User: The target is a GatB/YqeY domain-containing protein from the Microgenomates group: MLSADRIKAEMVAAMKSGDALKVSVLRMLISALGYKQIDVQRDLTDEDVTVVVQNEAKKRREAIESFAKAGRTESVAKEKRELEILQAYLPK

The starting binder is a nanobody: QVKLEESGGGLVQAGGSLRLSCAASERKSRILASAWFRQAPGAEREFVAVILSGLGFTYYADSVKGRFTISRDNAKVTVYLQMNNLKREDTAVYFCAVTKQFDFSTDPDEYDYWGQGTQVTVSS

Computed backbone of the complex, before any changes:
Amino acid sequence: MLSADRIKAEMVAAMKSGDALKVSVLRMLISALGYKQIDVQRDLTDEDVTVVVQNEAKKRREAIESFAKAGRTESVAKEKRELEILQAYLPK
Amino acid sequence: QVKLEESGGGLVQAGGSLRLSCAASERKSRILASAWFRQAPGAEREFVAVILSGLGFTYYADSVKGRFTISRDNAKVTVYLQMNNLKREDTAVYFCAVTKQFDFSTDPDEYDYWGQGTQVTVSS
Repeated sequence: MLSADRIKAEMVAAMKSGDALKVSVLRMLISALGYKQIDVQRDLTDEDVTVVVQNEAKKRREAIESFAKAGRTESVAKEKRELEILQAYLPK
Repeated sequence: QVKLEESGGGLVQAGGSLRLSCAASERKSRILASAWFRQAPGAEREFVAVILSGLGFTYYADSVKGRFTISRDNAKVTVYLQMNNLKREDTAVYFCAVTKQFDFSTDPDEYDYWGQGTQVTVSS
């Protein structure tokens, strides 16, 4: 099963369960993937999905570092939760 | 300035099928989400289905899931709604709606452009 199919299915599940943070993260990810697919004008491969997810995860790791230095513990926790959601779509 | 034109409505017997089409104006607009809504007499507009361009992500109202299929022809900027096993409660004016934002919604207020609607009547 392609990674994009899993992301779409989990978006639907998050909407039905009312998981607002997961919906927010997956909506952003689906948007980024949608722009990528339109730009390349072909179906996305699992590698395309991985690159997009890796970029979004990198943003969260950088935010965590900045917030930790500033002592913003609640912001660190939020970024870590978002990072955890994104990491589910990366290869092990 | 996207203009939308629905077609394919009409009178059909219960259990039958119809295919609605929604053609967008020729401008190369980046329409990122397309949806169908319906409105029965005396009711508010009800979400039916949505499709995101590029990913094939679709989502359906529970009342139509398994019977209706939304699809899109990316080359023609045309959205379709295949309606199978129609029931009397499916009788309504069907509207297509689009947005240029990749932030789909079941809320009609989130859609930028609307068609004028096409009548679907399901007889017993």

How does it sit on the target?

Expert: It has no reliably predicted position. All structures and binding outcomes here are computed by a model, not measured in an assay. Residues are numbered sequentially along each chain, without an antibody scheme. Each trial is compared with the reference, the best design so far.

User: Is this binder improved by Phe57→Gly, in CDR2?

Expert: Phe57 has no assignable contacts in the starting design. The answer appears to be no: predicted binding worsens, and Phe57 stays. The variant also lacks a dependable pose, so contacts cannot explain the loss.

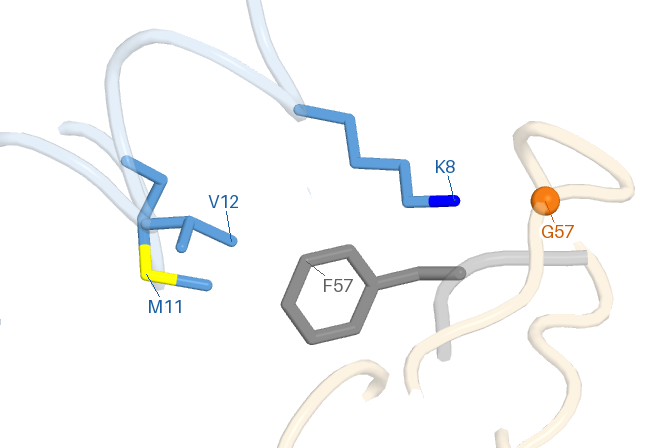
Phe57→Gly, with the old side chain gray, the new one orange, and target Lys8, Met11 and Val12 blue. Dashes in these pictures mark polar contacts in a single prediction; the text follows the consensus of the predictions, so the two can differ.

User: Does Gly54→Leu/Asp103→Val/Glu110→Asp, spanning CDR2 and CDR3 of that unplaced binder, sacrifice binding strength?

Expert: No, predicted strength improves, and this becomes the reference. A pose emerges in which Leu54 lies against target Ile38 and makes a backbone hydrogen bond to target Gln37. Val103 and Asp110 have no consistent partners. Leucine may supply a hydrophobic anchor, but the mutations arrive together, so none can take the credit.

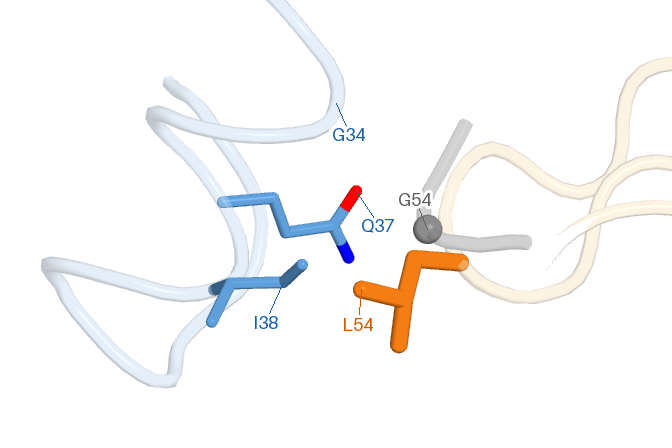
Gly54→Leu with target Gly34, Gln37 and Ile38.

User: Binder Phe57 now rests on target Lys8. In CDR3, Phe102 covers target Ile30, Ser31, Gly34 and Tyr35, while Val103 is unengaged. If Phe57→Asn/Phe102→Arg/Val103→Leu were built, would it beat the reference?

Expert: Probably not; it is predicted to fall far short and is dropped. The binder can no longer be placed reliably. Trading two aromatic rings for polar or charged groups plausibly removes important packing, though the individual effects cannot be separated.

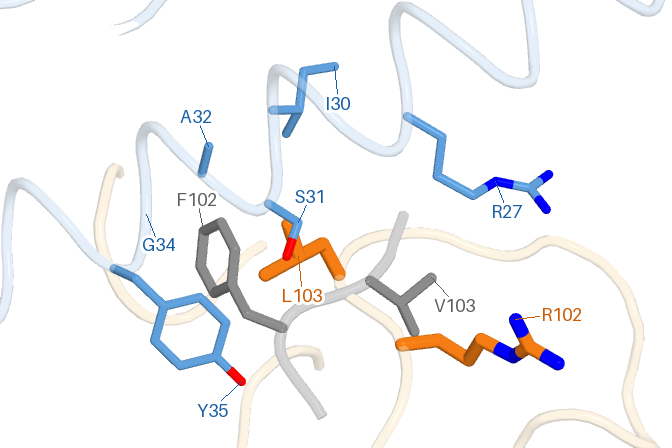
Phe102→Arg/Val103→Leu overlaid on the earlier pose, with target Arg27, Ile30, Ser31, Ala32, Gly34 and Tyr35.

User: Phe104 in CDR3 leans on target Met11. Is the binder improved by Phe104→Tyr?

Expert: It appears not; modelled binding worsens, so phenylalanine stays. The pose becomes uncertain. Tyrosine adds only a hydroxyl, which suggests that this spot dislikes either the polarity or the extra length.

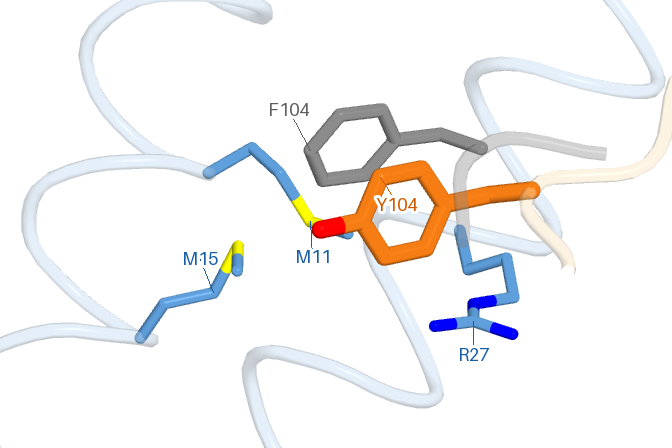
Phe104→Tyr with target Met11, Met15 and Arg27.

User: Gln101 in CDR3 has no lasting contact with the target. Does Gln101→Glu sacrifice strength?

Expert: No, computed strength improves, and the mutation is kept. Glu101 forms a hydrogen bond with target Tyr35. Its carboxylate is probably a better acceptor for the tyrosine hydroxyl than the neutral amide.

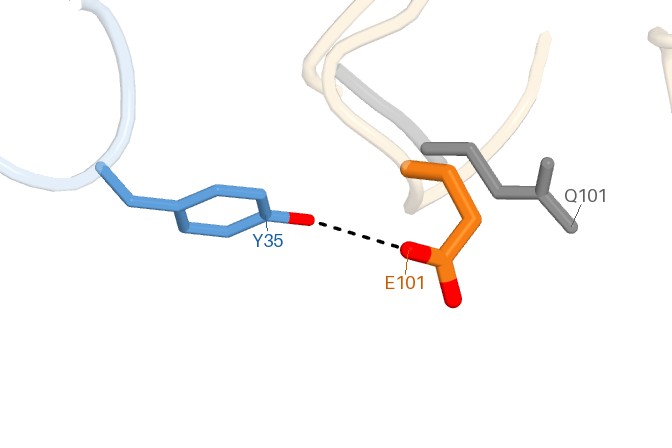
Gln101→Glu with target Tyr35.

User: Thr58 in CDR2 has a backbone hydrogen bond to target Lys8. Assuming Thr58→Asp were built, would it beat the reference?

Expert: Most likely, yes; predicted binding improves, and Asp58 is carried forward. It keeps the backbone bond and adds a salt bridge to the same lysine, while binder Leu54 gains packing against target Gln37. The charge pairing may account for the gain in this setting.

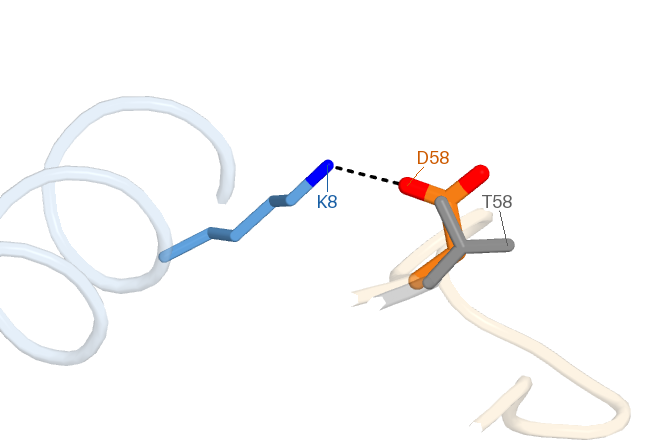
Thr58→Asp with target Lys8.

User: Ser105 in CDR3 only grazes target Arg27. Is the binder improved by Ser105→Tyr?

Expert: It appears not; predicted binding worsens sharply, and serine stays. No trustworthy pose remains. A large ring may not fit where the small serine sits.

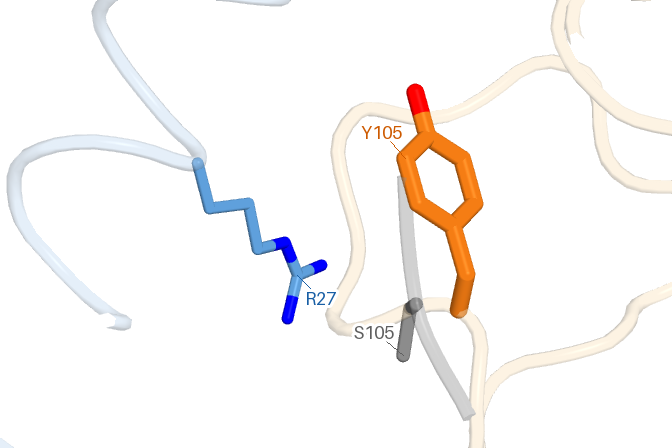
Ser105→Tyr overlaid on the earlier pose, with target Arg27.

User: In the current reference, Asp110 of CDR3 forms a salt bridge with target Arg27. Does Asp110→Val sacrifice strength?

Expert: Yes, modelled strength drops, so Asp110 remains. Valine finds no stable partner. Binder Phe104 gains a backbone hydrogen bond to target Arg27, but that apparently cannot replace the lost charge pair.

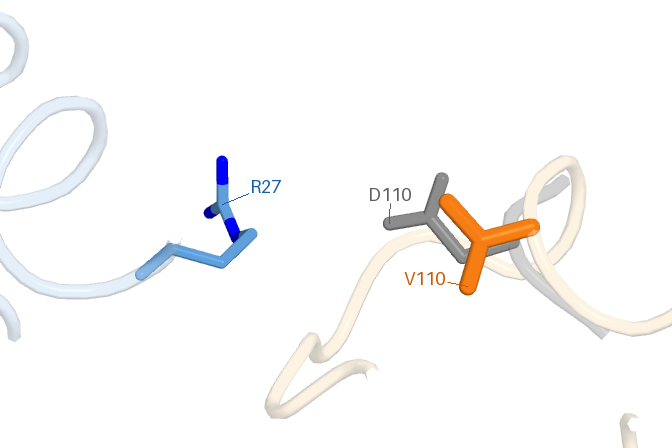
Asp110→Val with target Arg27.

User: Thr99, at the base of CDR3, makes no regular target contact. Would a Thr99→Ser variant beat the reference?

Expert: Most likely, yes; it is predicted to bind better and becomes the reference. Serine does not engage the target either, so contacts leave the gain unexplained. Losing a methyl group might let the loop settle differently.

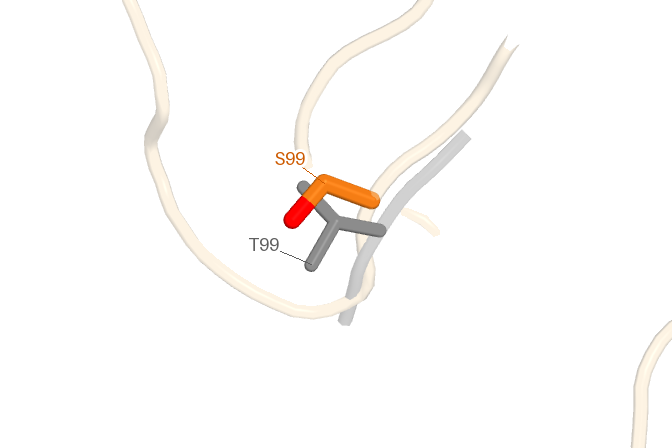
Thr99→Ser, with no target residue close enough to draw.

User: Leu52 in CDR2 just brushes target Ile30. Is the binder improved by Leu52→Glu?

Expert: It appears not; computed binding is far worse, and leucine stays. Glu52 still brushes Ile30, and binder Phe102 gains packing there. However, binder Leu32 loses its packing with target Tyr35, binder Leu54 with target Ile38, and binder Leu55 loses a backbone hydrogen bond to target Gln37. A charge beside a hydrophobic patch may unsettle the surrounding loops.

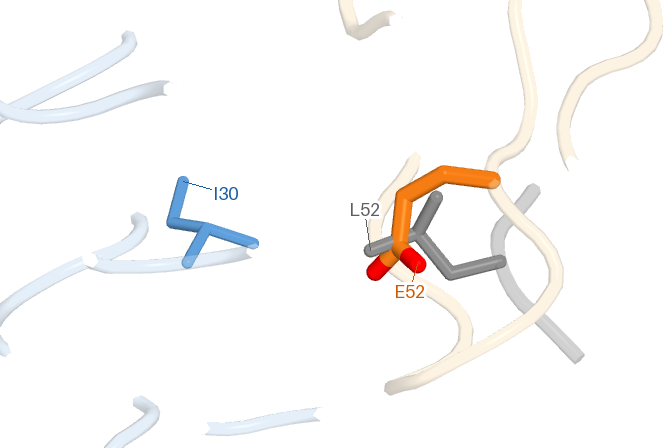
Leu52→Glu with target Ile30.

User: Lys100 in CDR3 has only glancing contact with target Tyr35. Does Lys100→Gln sacrifice strength?

Expert: No, predicted strength is roughly preserved, and the reference stands. Glutamine makes the same faint contact, suggesting that the positive charge contributes little.

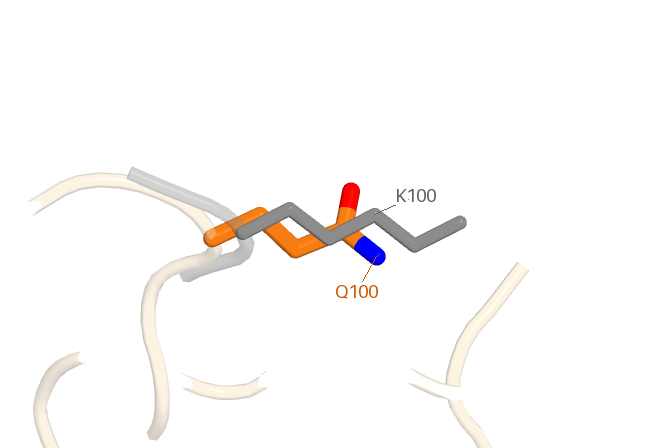
Lys100→Gln, with no target residue within drawing range.

User: Binder Phe104 now nestles among target Lys8, Met11, Met15 and Ile30. If Phe104→Leu were built, would it beat the reference?

Expert: Probably not; they are predicted to be about even, so Phe104 stays. Leucine only skims target Met11, Met15 and Ile30, and the salt bridge between framework Asp62 and target Lys16 disappears. The thinner contacts do not explain the tie, but a smaller nonpolar group seems better tolerated here than tyrosine.

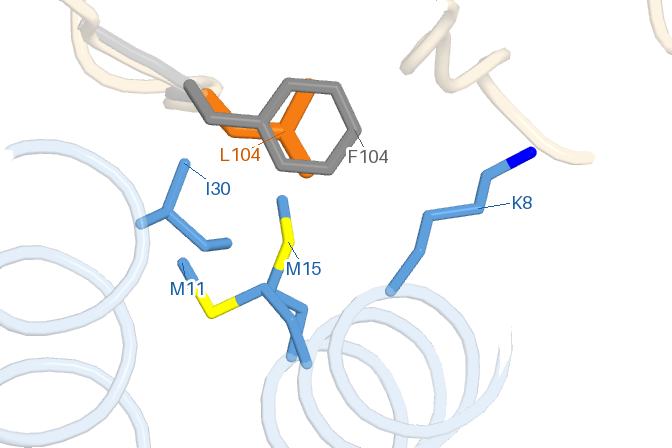
Phe104→Leu with target Lys8, Met11, Met15 and Ile30.

User: Thr106 in CDR3 lightly touches target Met15. Is the binder improved by Thr106→Pro?

Expert: It appears so; modelled binding improves, and Pro106 joins the reference. It sits against Met15. Binder Phe104 adds target Val12, and binder Glu101 recovers its lapsed hydrogen bond to target Tyr35, though binder Leu55 loses its packing and backbone bond with target Gln37. Proline's nonpolar ring probably suits methionine and may also stiffen the loop.

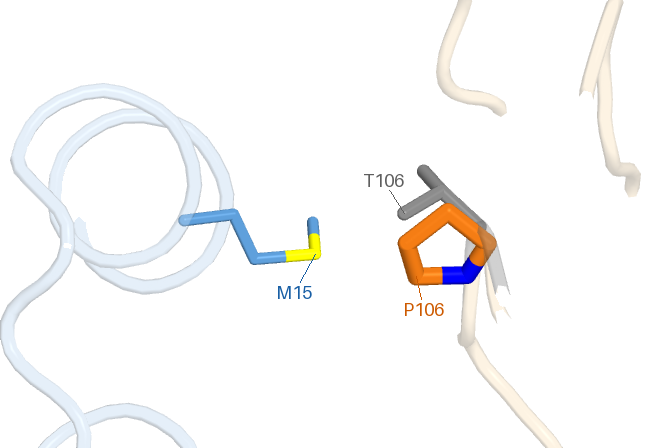
Thr106→Pro with target Met15.

User: Pro108 in CDR3 has no persistent target partner. Does Pro108→Glu sacrifice strength?

Expert: No, expected strength is about the same, and Pro108 is retained. Glutamate finds no partner either, consistent with a position outside the interface.

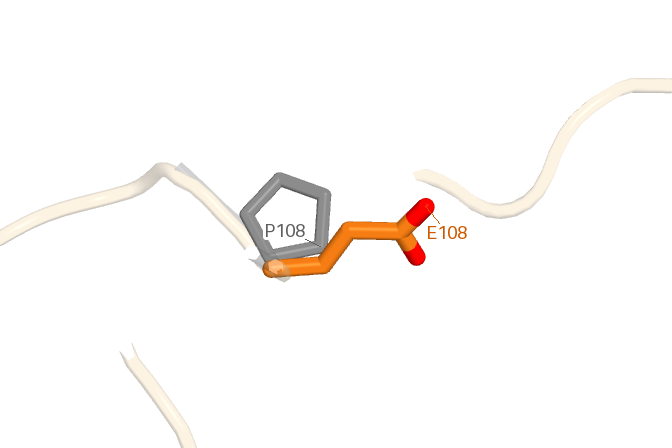
Pro108→Glu, with no target residue near enough to show.

User: Binder Asp58 holds target Lys8 by a backbone hydrogen bond and a salt bridge. Would the reversal Asp58→Thr beat the reference?

Expert: Probably not; they come out about level in the prediction, and Asp58 stays. Threonine keeps only the backbone bond. Aspartate helps in the earlier design but seems dispensable in this one, so the salt bridge's value may depend on the rest of the interface.

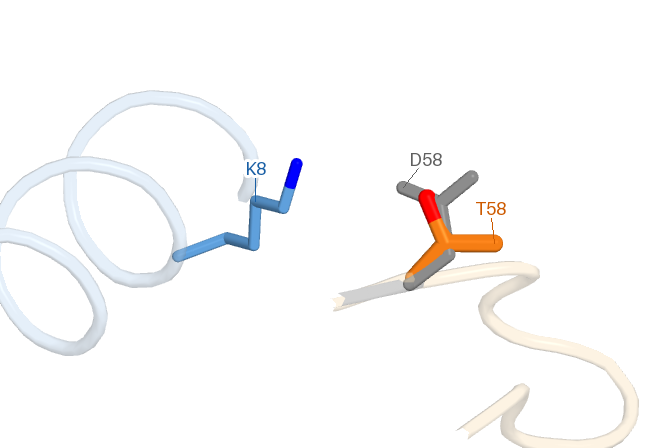
Asp58→Thr with target Lys8.

User: With Pro106 present, binder Phe104 contacts target Lys8, Met11, Val12, Met15 and Ile30. Is this binder improved by Phe104→Leu?

Expert: It appears not; predicted binding hardly changes, and the reference holds. Leucine loses Val12 and touches the others lightly, while binder Leu55 regains its packing and backbone bond with target Gln37. That recovery may offset the looser fit.

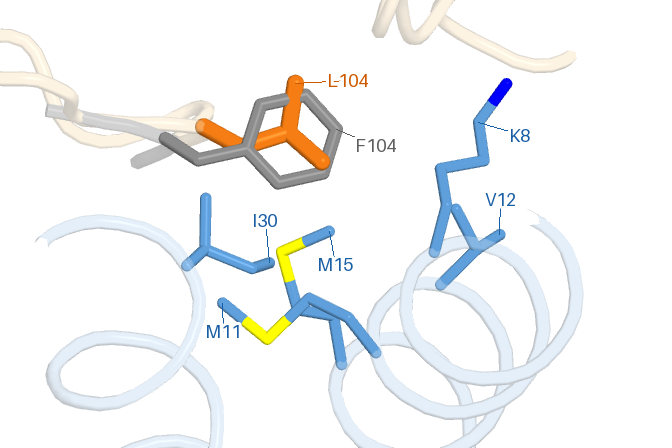
Phe104→Leu with target Lys8, Met11, Val12, Met15 and Ile30.

User: Binder Ser105 still only just reaches target Arg27. Does Ser105→Phe sacrifice strength?

Expert: Yes, a great deal of predicted strength is lost, and serine stays. The ring presses against target Met11, Val23 and Arg27, and binder Leu55 gains packing with target Gln37, but binder Phe104 loses its packing with target Val12 and Met15. Together with the tyrosine trial, this suggests that bulk here pushes CDR3 out of its preferred fit.

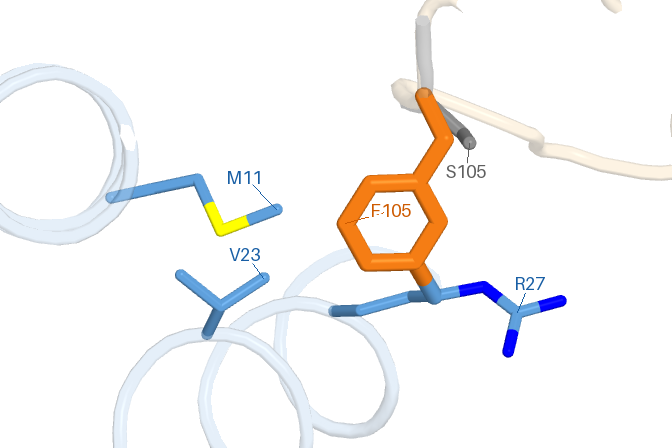
Ser105→Phe with target Met11, Val23 and Arg27.

User: Binder Lys100 remains at the fringe of target Tyr35. If Lys100→Gln were built on this reference, would it bind better?

Expert: Probably not; computed binding is again about even, and lysine stays. Glutamine keeps the marginal contact, so neither side chain seems to contribute much.

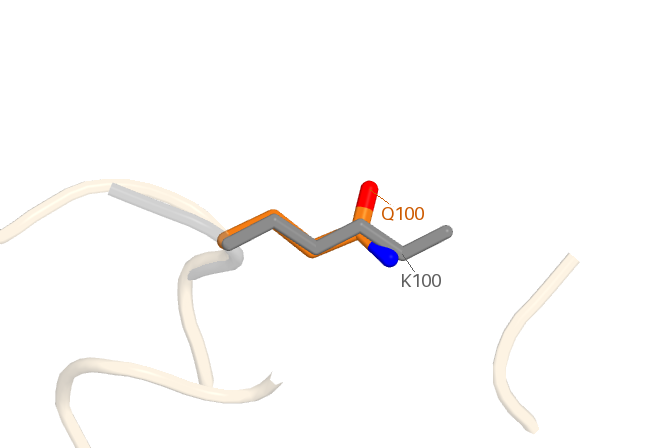
Lys100→Gln, with no target residue close enough to appear.

User: Binder Phe57 now lies across target Ala4, Lys8 and Ile30. Is the binder improved by Phe57→Ile?

Expert: It appears not; modelled binding is much worse, and Phe57 stays. Isoleucine keeps only Lys8, and binder Phe104 loses its packing with target Val12. Hydrophobicity alone seems insufficient: the broad ring probably spans a gap that the shorter, branched side chain cannot.

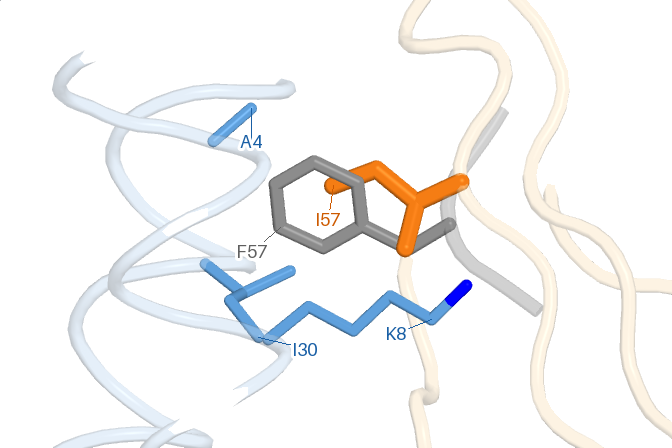
Phe57→Ile with target Ala4, Lys8 and Ile30.

User: Which design is best overall?

Expert: It is the reference established by the Thr106→Pro trial: QVKLEESGGGLVQAGGSLRLSCAASERKSRILASAWFRQAPGAEREFVAVILSLLGFDYYADSVKGRFTISRDNAKVTVYLQMNNLKREDTAVYFCAVSKEFVFSPDPDDYDYWGQGTQVTVSS

It carries Gly54→Leu/Thr58→Asp/Thr99→Ser/Gln101→Glu/Asp103→Val/Thr106→Pro/Glu110→Asp. Its predicted binding is far better than the starting design's, with moderate confidence in the modelled interface.

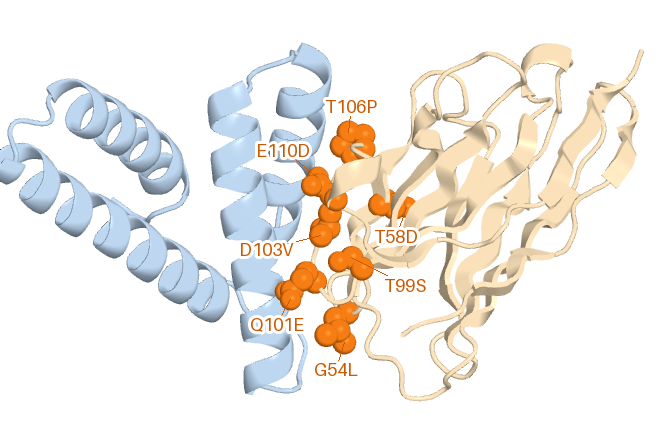
The final complex, with the target pale blue, the binder pale orange, and side chains that differ from the start as orange spheres.

User: What does this target want from a binder?

Expert: The predictions favor nonpolar coverage of its helices. On the binder, that means phenylalanine at 57 across target Ala4, Lys8 and Ile30, phenylalanine or leucine at 104 by target Met11 and Met15, and proline at 106 on that same Met15. Binder Leu32, Leu54, Leu55 and Phe102 cover the target stretch from Ser31 to Ile38, although no trial isolates their contributions.

Around this core, they favor acidic binder residues: Glu101 for target Tyr35, Asp110 for target Arg27 and, less consistently, Asp58 for target Lys8. Serine is preferred to threonine at binder position 99, while 100 and 108 tolerate the mutations tried.

They argue against a bulky ring at binder position 105, glutamate in place of Leu52, tyrosine at 104, and losing either the ring at 57 or the acid at 110.